# Design review: a minibinder against an Actinomycetes NAD(P)-binding domain-containing protein

Target sequence: MTETVKPERRVAVLGAGGRAGRAVSREFAARGHRVTGVVRDLRRHDSLKELGVEVAEADATRGGDLADVLRDTDAVVVAVTPFSAPPPSFDGFDEAFYEHVVAGVVGAARRTPPTRLITIGLFATLTMSDGRTVMDDPDIFPAALRPFARAHARELPALRRHATELDWLVITPPAGLRPDGDAAATGYVLVEPPLDNRLLGGEIGYGQLARAVVDQVEIPTWHQAQVALLPAPAAGS

Starting binder: MSYELIYSGFELFAFEDEESKKEQKKVLREQIRRALVKEGEEPLSEEEIEELADEVYERLKKIHLGVFDIYLDD

Predicted starting complex, target first:
Amino acid sequence: MTETVKPERRVAVLGAGGRAGRAVSREFAARGHRVTGVVRDLRRHDSLKELGVEVAEADATRGGDLADVLRDTDAVVVAVTPFSAPPPSFDGFDEAFYEHVVAGVVGAARRTPPTRLITIGLFATLTMSDGRTVMDDPDIFPAALRPFARAHARELPALRRHATELDWLVITPPAGLRPDGDAAATGYVLVEPPLDNRLLGGEIGYGQLARAVVDQVEIPTWHQAQVALLPAPAAGS
Amino acid sequence: MSYELIYSGFELFAFEDEESKKEQKKVLREQIRRALVKEGEEPLSEEEIEELADEVYERLKKIHLGVFDIYLDD
């Protein structure tokens, strides 16, 4: 009897060109998984090929574009946004954006066995122990950003309504996601809302985010839920 | 002091260079002064206002990173 090597997964990472998508793709590839990074423009993402990641061009909001990419995948990670740079405002912003992404994935994903679907959420959608959502507390979350938070908030009901045949999970990093975090930092916990307000201040690196995503593909322990991704408690506290 | 009043005058979409940082901190100091007056608070020294503006700037930058940076291309 041999200790099992974890099965190779075939994984599509939507939005692989972004910082979260690259971190997730790197971690999957480093663990020996077969990764297809899905981007909107092939010419801009040669660095993904250097990680050993296959690159495909598709619009994540168009299910027809996703069908060929997702035909042979075991897991899908959604790390997309509708913009390539911070917009000057959210005037005219399509708050249904993440509903369109959910519809596209649901329309293309394999159901037998159910595709493992992980989406990266926004901390502004987390509910707090006092019953409010982060985006509705003006002392925590600036009102100018609320339209984007509302777009993310529509994702969870869309998953619950339309992705019942998929094994989905929303992993929601804190506002303190740090681009310059220590890549070797590994400790994290996943916590189902509602959260104590004091937990909103935690910091997480992209390496910890990527490890949490890959761990939940390799050995799923959360199903059809939203969880917050938080730093592990300090030893002895 | 309510951060809502401070946030209402701040442009979250301009974290790009040292000149933008100076301008954003100037806006934050003015918003802090307005918030103190509106809430009937005792005036802060200019040093205290600068320290609070620095703290609020870092808080807003963290929020901006958590909203935008996670998804952006390099």

All structures and outcomes described here were computed, and none has been tested by experiment.

## Helix 3 and the C-terminal tail

Glutamate in place of binder Arg59 was predicted to weaken binding. The arginine, in helix 3, had hydrogen-bonded to the backbone of target Asp139, and the mutant could not be placed reliably. A negative charge beside that aspartate may have been repelled. The starting design remained the baseline.

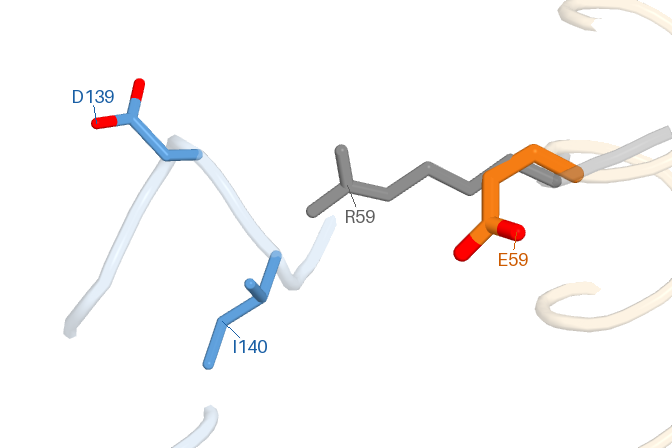
Glutamate in place of binder Arg59, with the old side chain gray, the new one orange, and target Asp139 and Ile140 blue. Each close-up shows one of several predicted models, with close polar atoms joined by dashes; some don't hold up in repeat predictions, and the text doesn't count them.

Serine in place of Gly66, with glutamate in place of Asp73, scored above the baseline, and both were kept. Ser66 rested against target Ala175, which glycine had only grazed. In the tail, position 73 traded a salt bridge with target Arg44 for contact with Gly17 and a hydrogen bond to His45, while binder Asp74 lost its bridge to target Arg22. Either change could have supplied the gain.

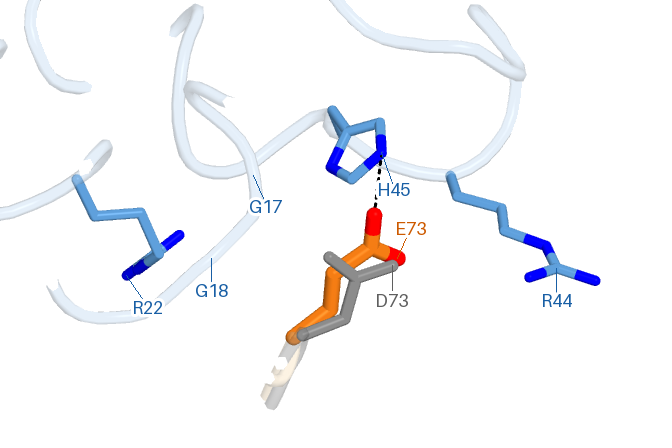
Glutamate in place of Asp73, with target Gly17, Arg44 and His45.

Arginine in place of Phe68, with alanine in place of Asp69, was predicted to be severely damaging. Phe68 had sat among target Phe83, Pro86, Pro87, Phe90 and Leu145, and Asp69 had paired with target Arg19. No dependable binding mode emerged, plausibly because a charge faced a nonpolar patch and a salt bridge was gone.

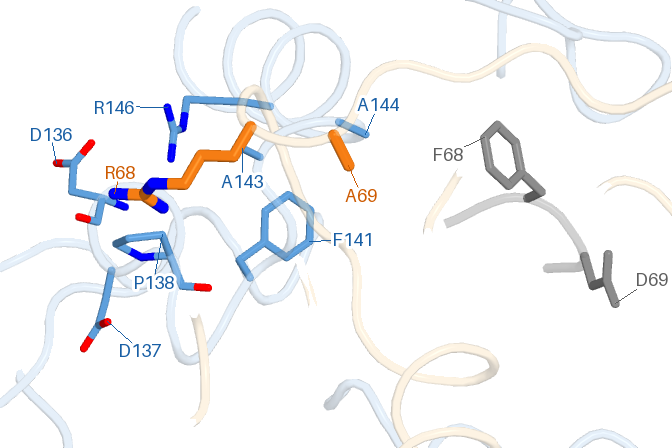
Arginine and alanine in place of Phe68 and Asp69, overlaid on the earlier pose, with target Pro138, Phe141 and Arg146.

Tyrosine in place of Phe68 was disfavored by the calculation. The ring kept most of its neighbors but lost target Leu145, although binder Tyr71 gained a hydrogen bond to the backbone of target Ile120. The nonpolar patch probably accommodated the hydroxyl poorly.

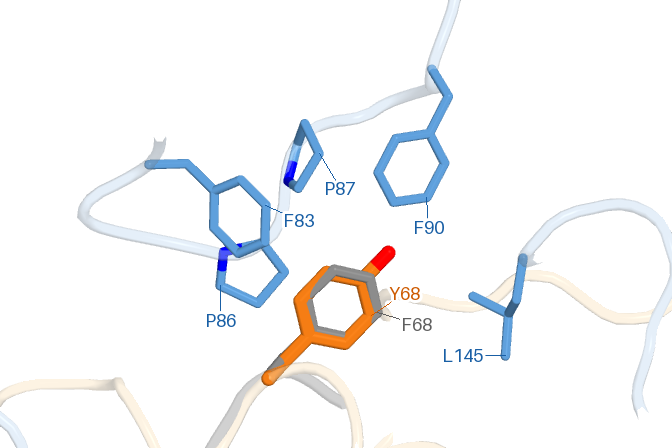
Tyrosine in place of Phe68, with target Phe83, Phe90 and Leu145.

## Helix 1 and its adjoining loop

Aspartate in place of Glu4, with glutamate in place of Leu12, scored far below the baseline. Glu4 had touched target Pro138 and hydrogen-bonded through its backbone to Asp139, while Leu12 had lain against target Leu145. The mutant's placement was uncertain. Shortening one side chain, charging the other, or both could have been responsible.

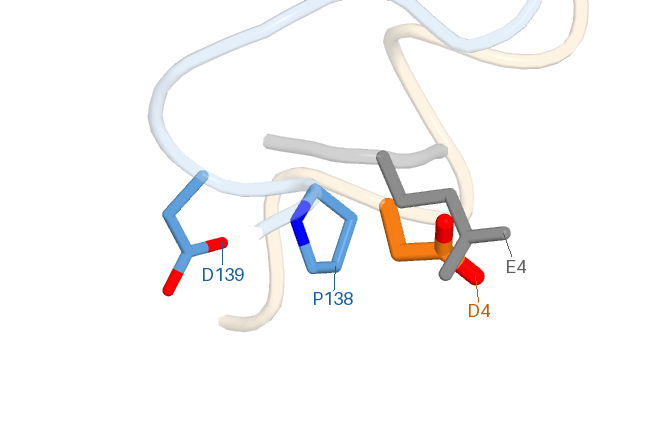
Aspartate in place of Glu4, with target Pro138 and Asp139.

## The tail and the target's proline-rich loop

Histidine in place of Glu73 was predicted to impair binding. It still touched target Gly17 and His45 but made no hydrogen bond to the latter, suggesting that the carboxylate was the more suitable partner.

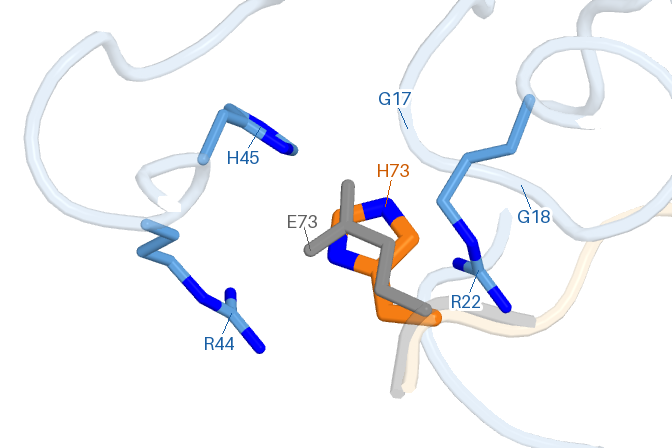
Histidine in place of Glu73, with target Gly17 and His45.

Phenylalanine in place of Leu72 was predicted to strengthen binding and joined the baseline. The backbone hydrogen bond with target Arg19 persisted, and the ring spread across target Thr81 and Phe83 through Pro86, apparently filling space that leucine had left open. Binder Tyr7 also gained contact with target Asp139 and Ile140, and the backbone of binder Asp69 bonded to Arg19.

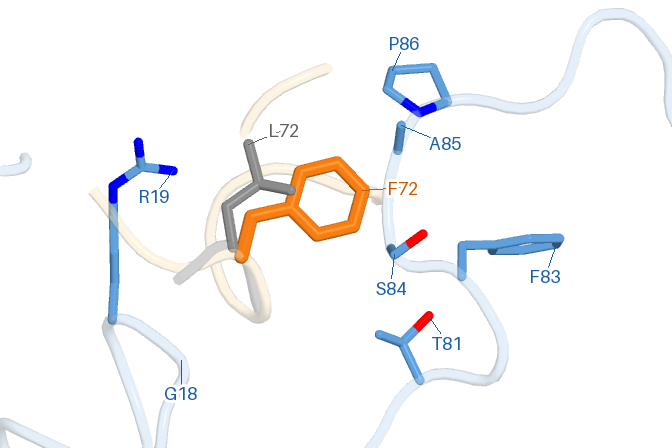
Phenylalanine in place of Leu72, with target Arg19, Thr81 and Phe83 through Pro86.

Aspartate in place of Phe13, with tyrosine in place of His64, was favored by the calculation, and both were carried forward. Position 13 gave up its contacts with target Pro87 and Pro88, and Tyr64 only brushed target Pro86 and Leu145, so neither explained the gain directly. The binder's loop may have settled differently: its Phe10 now met target Pro142 and Ala144, although Tyr7 lost target Asp139 and Leu12 lost target Pro87.

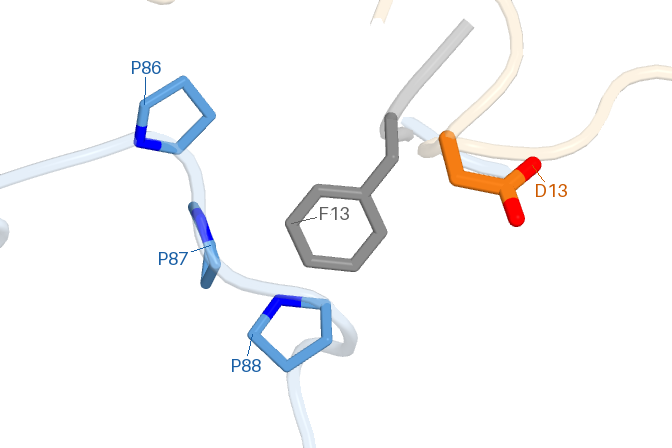
Aspartate in place of Phe13, with target Pro86, Pro87 and Pro88.

## The end of helix 3 and the N-terminal region

Asparagine in place of Phe68 was predicted to weaken binding greatly. The small polar side chain merely skimmed target Pro86 and Pro87. Losses extended to binder Phe10, Ile70 and Tyr71, which parted from target Pro142, Tyr206 and His152 respectively, suggesting that the phenyl ring had steadied the wider interface.

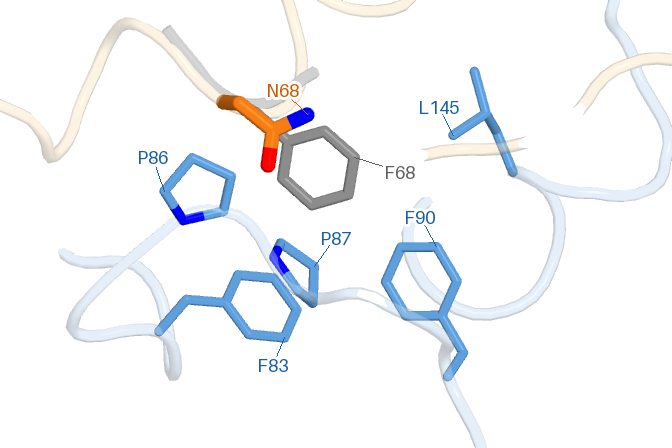
Asparagine in place of Phe68, with target Phe83, Pro86, Pro87 and Phe90.

Arginine in place of Tyr7, with serine in place of Asp69, was strongly disfavored by the calculation. Tyr7 had covered target Ile140 and Pro142, and serine could not reproduce the salt bridge to target Arg19. The mutant had no well-defined position on the target, and the cost could not be divided between the changes.

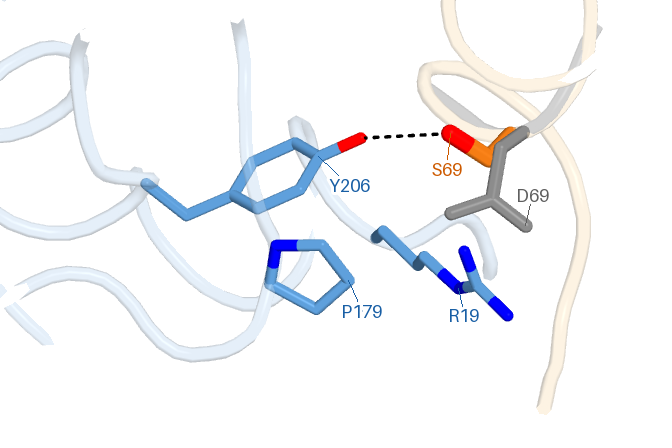
Serine in place of Asp69, with target Arg19 and Tyr206.

Threonine in place of Ser2, with glycine in place of Phe68, was predicted to impair binding severely. Position 2 stayed at the fringe of target Asp139, whereas glycine left the nonpolar patch vacant, and binder Lys62 came away from target Ala175 and Gly176. Given the asparagine mutant, loss of the ring was the likelier cause, though it was not isolated here.

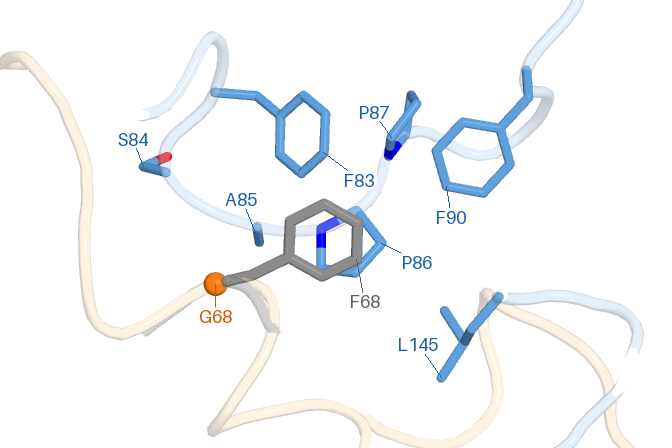
Glycine in place of Phe68, with target Phe83, Pro86, Phe90 and Leu145.

Alanine in place of Ser2 was predicted to be tolerated, scoring about level with the baseline, and was not adopted. Both residues hardly reached target Asp139. Binder Lys62 lost its contact with target Gly176 and its salt bridge to Glu203 at no evident cost.

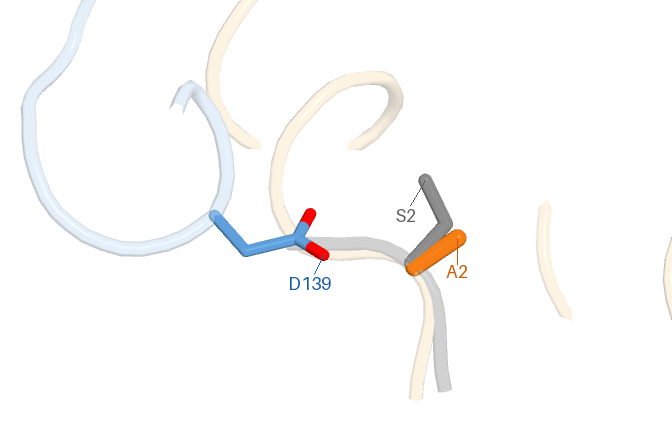
Alanine in place of Ser2, with target Asp139.

Methionine in place of Tyr64, with tyrosine in place of Phe72, scored far below the baseline. Met64 made firmer contact with target Pro86 and Leu145, but Tyr72 left target Ser84 through Pro86 and leaned on Arg19 without the backbone hydrogen bond. Binder Leu12 and Val67 also lost Leu145. The hydroxyl may have displaced the ring, or methionine may have crowded its neighbors.

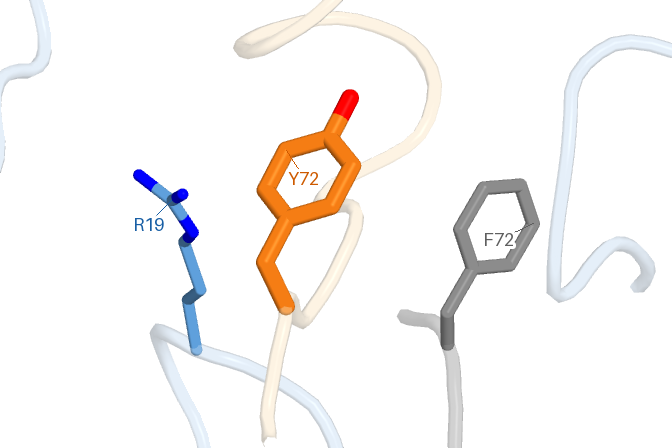
Tyrosine in place of Phe72, with target Arg19 and the old binder overlaid on the new pose.

## Around target Asp139

Histidine in place of Tyr3, with lysine in place of Arg59, was predicted to be damaging. His3 preserved both the packing and the backbone hydrogen bond with target Asp139, while Lys59 lost arginine's marginal contact there. These small differences did not clearly account for the decline.

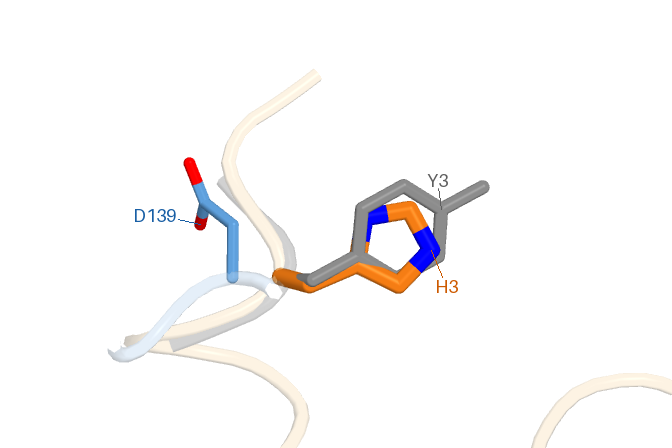
Histidine in place of Tyr3, with target Asp139.

Isoleucine in place of both Arg59 and Tyr64 was predicted to weaken binding sharply. The original residues had made only glancing contacts, with target Asp139 and with Pro86 and Leu145, yet the mutant could not be positioned with confidence. Two beta-branched side chains may have destabilized helix 3.

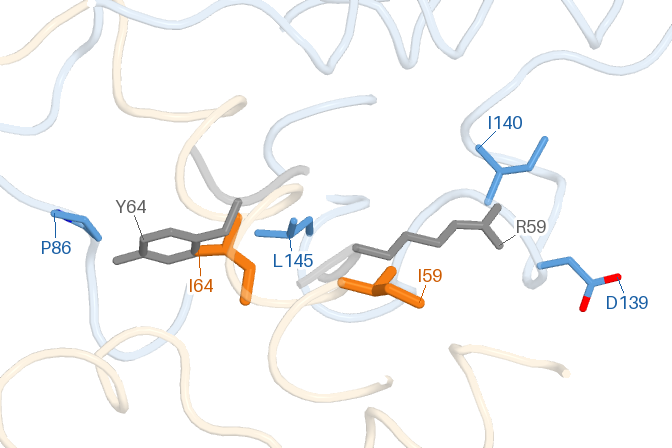
Isoleucine in place of Arg59 and Tyr64, with target Pro86, Asp139 and Leu145.

Methionine in place of Glu4 was heavily disfavored by the calculation. It retained the contact with target Pro138 and the backbone hydrogen bond to Asp139, so the contacts left this result unexplained.

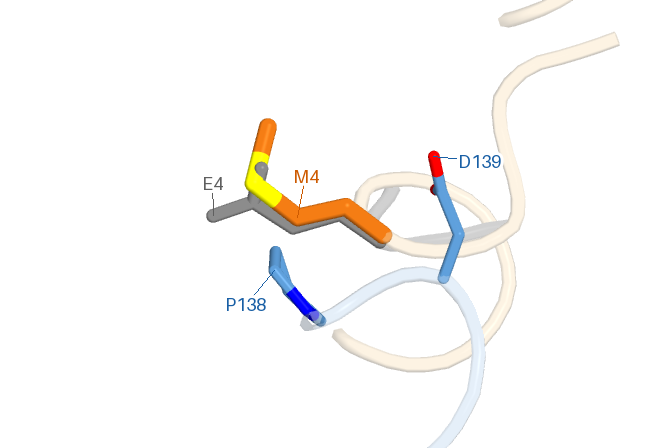
Methionine in place of Glu4, with target Pro138 and Asp139.

## The whole interface

The best design carried Asp13, Tyr64, Ser66, Phe72 and Glu73. It scored far above the start, and its interface was predicted with confidence.

Final binder: MSYELIYSGFELDAFEDEESKKEQKKVLREQIRRALVKEGEEPLSEEEIEELADEVYERLKKIYLSVFDIYFED

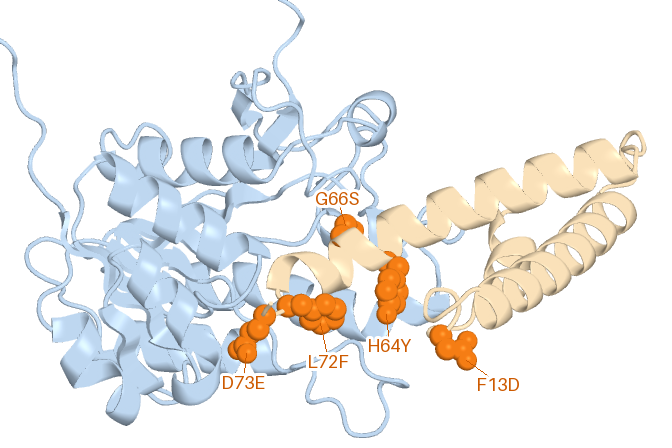
The final complex, with the target pale blue, the binder pale orange and side chains that differ from the start as orange spheres.

The predictions favored a binder anchored by the end of helix 3 and the tail, with phenylalanine at 68 in the target's nonpolar patch and at 72 against target Ser84 through Pro86. Hydrophobic Ile63, Val67 and Ile70 completed this face of the binder, along with Tyr71, which hydrogen-bonded to target His152, though these four were never varied. Acidic side chains at 69 and 74 met target Arg19, with Asp74 also reaching Arg22, and glutamate was preferred to histidine at 73.

Along target Pro138 through Leu145, the favored design used Tyr3, Glu4, Tyr7, Phe10 and Leu12, mostly aromatic or nonpolar side chains. Binder Glu4 and Arg59 appeared worth retaining despite modest contacts, while position 2 accepted alanine. Ser66 with Glu73, and Asp13 with Tyr64, were introduced only as pairs and are best treated that way.

The calculations argued most clearly against a polar or small residue at 68, glutamate at 59 and methionine at 4. Removing the charge at 69, adding charge at 7 or 12, tyrosine at 72 and isoleucines at 59 and 64 were also disfavored, though each was tested only alongside another change.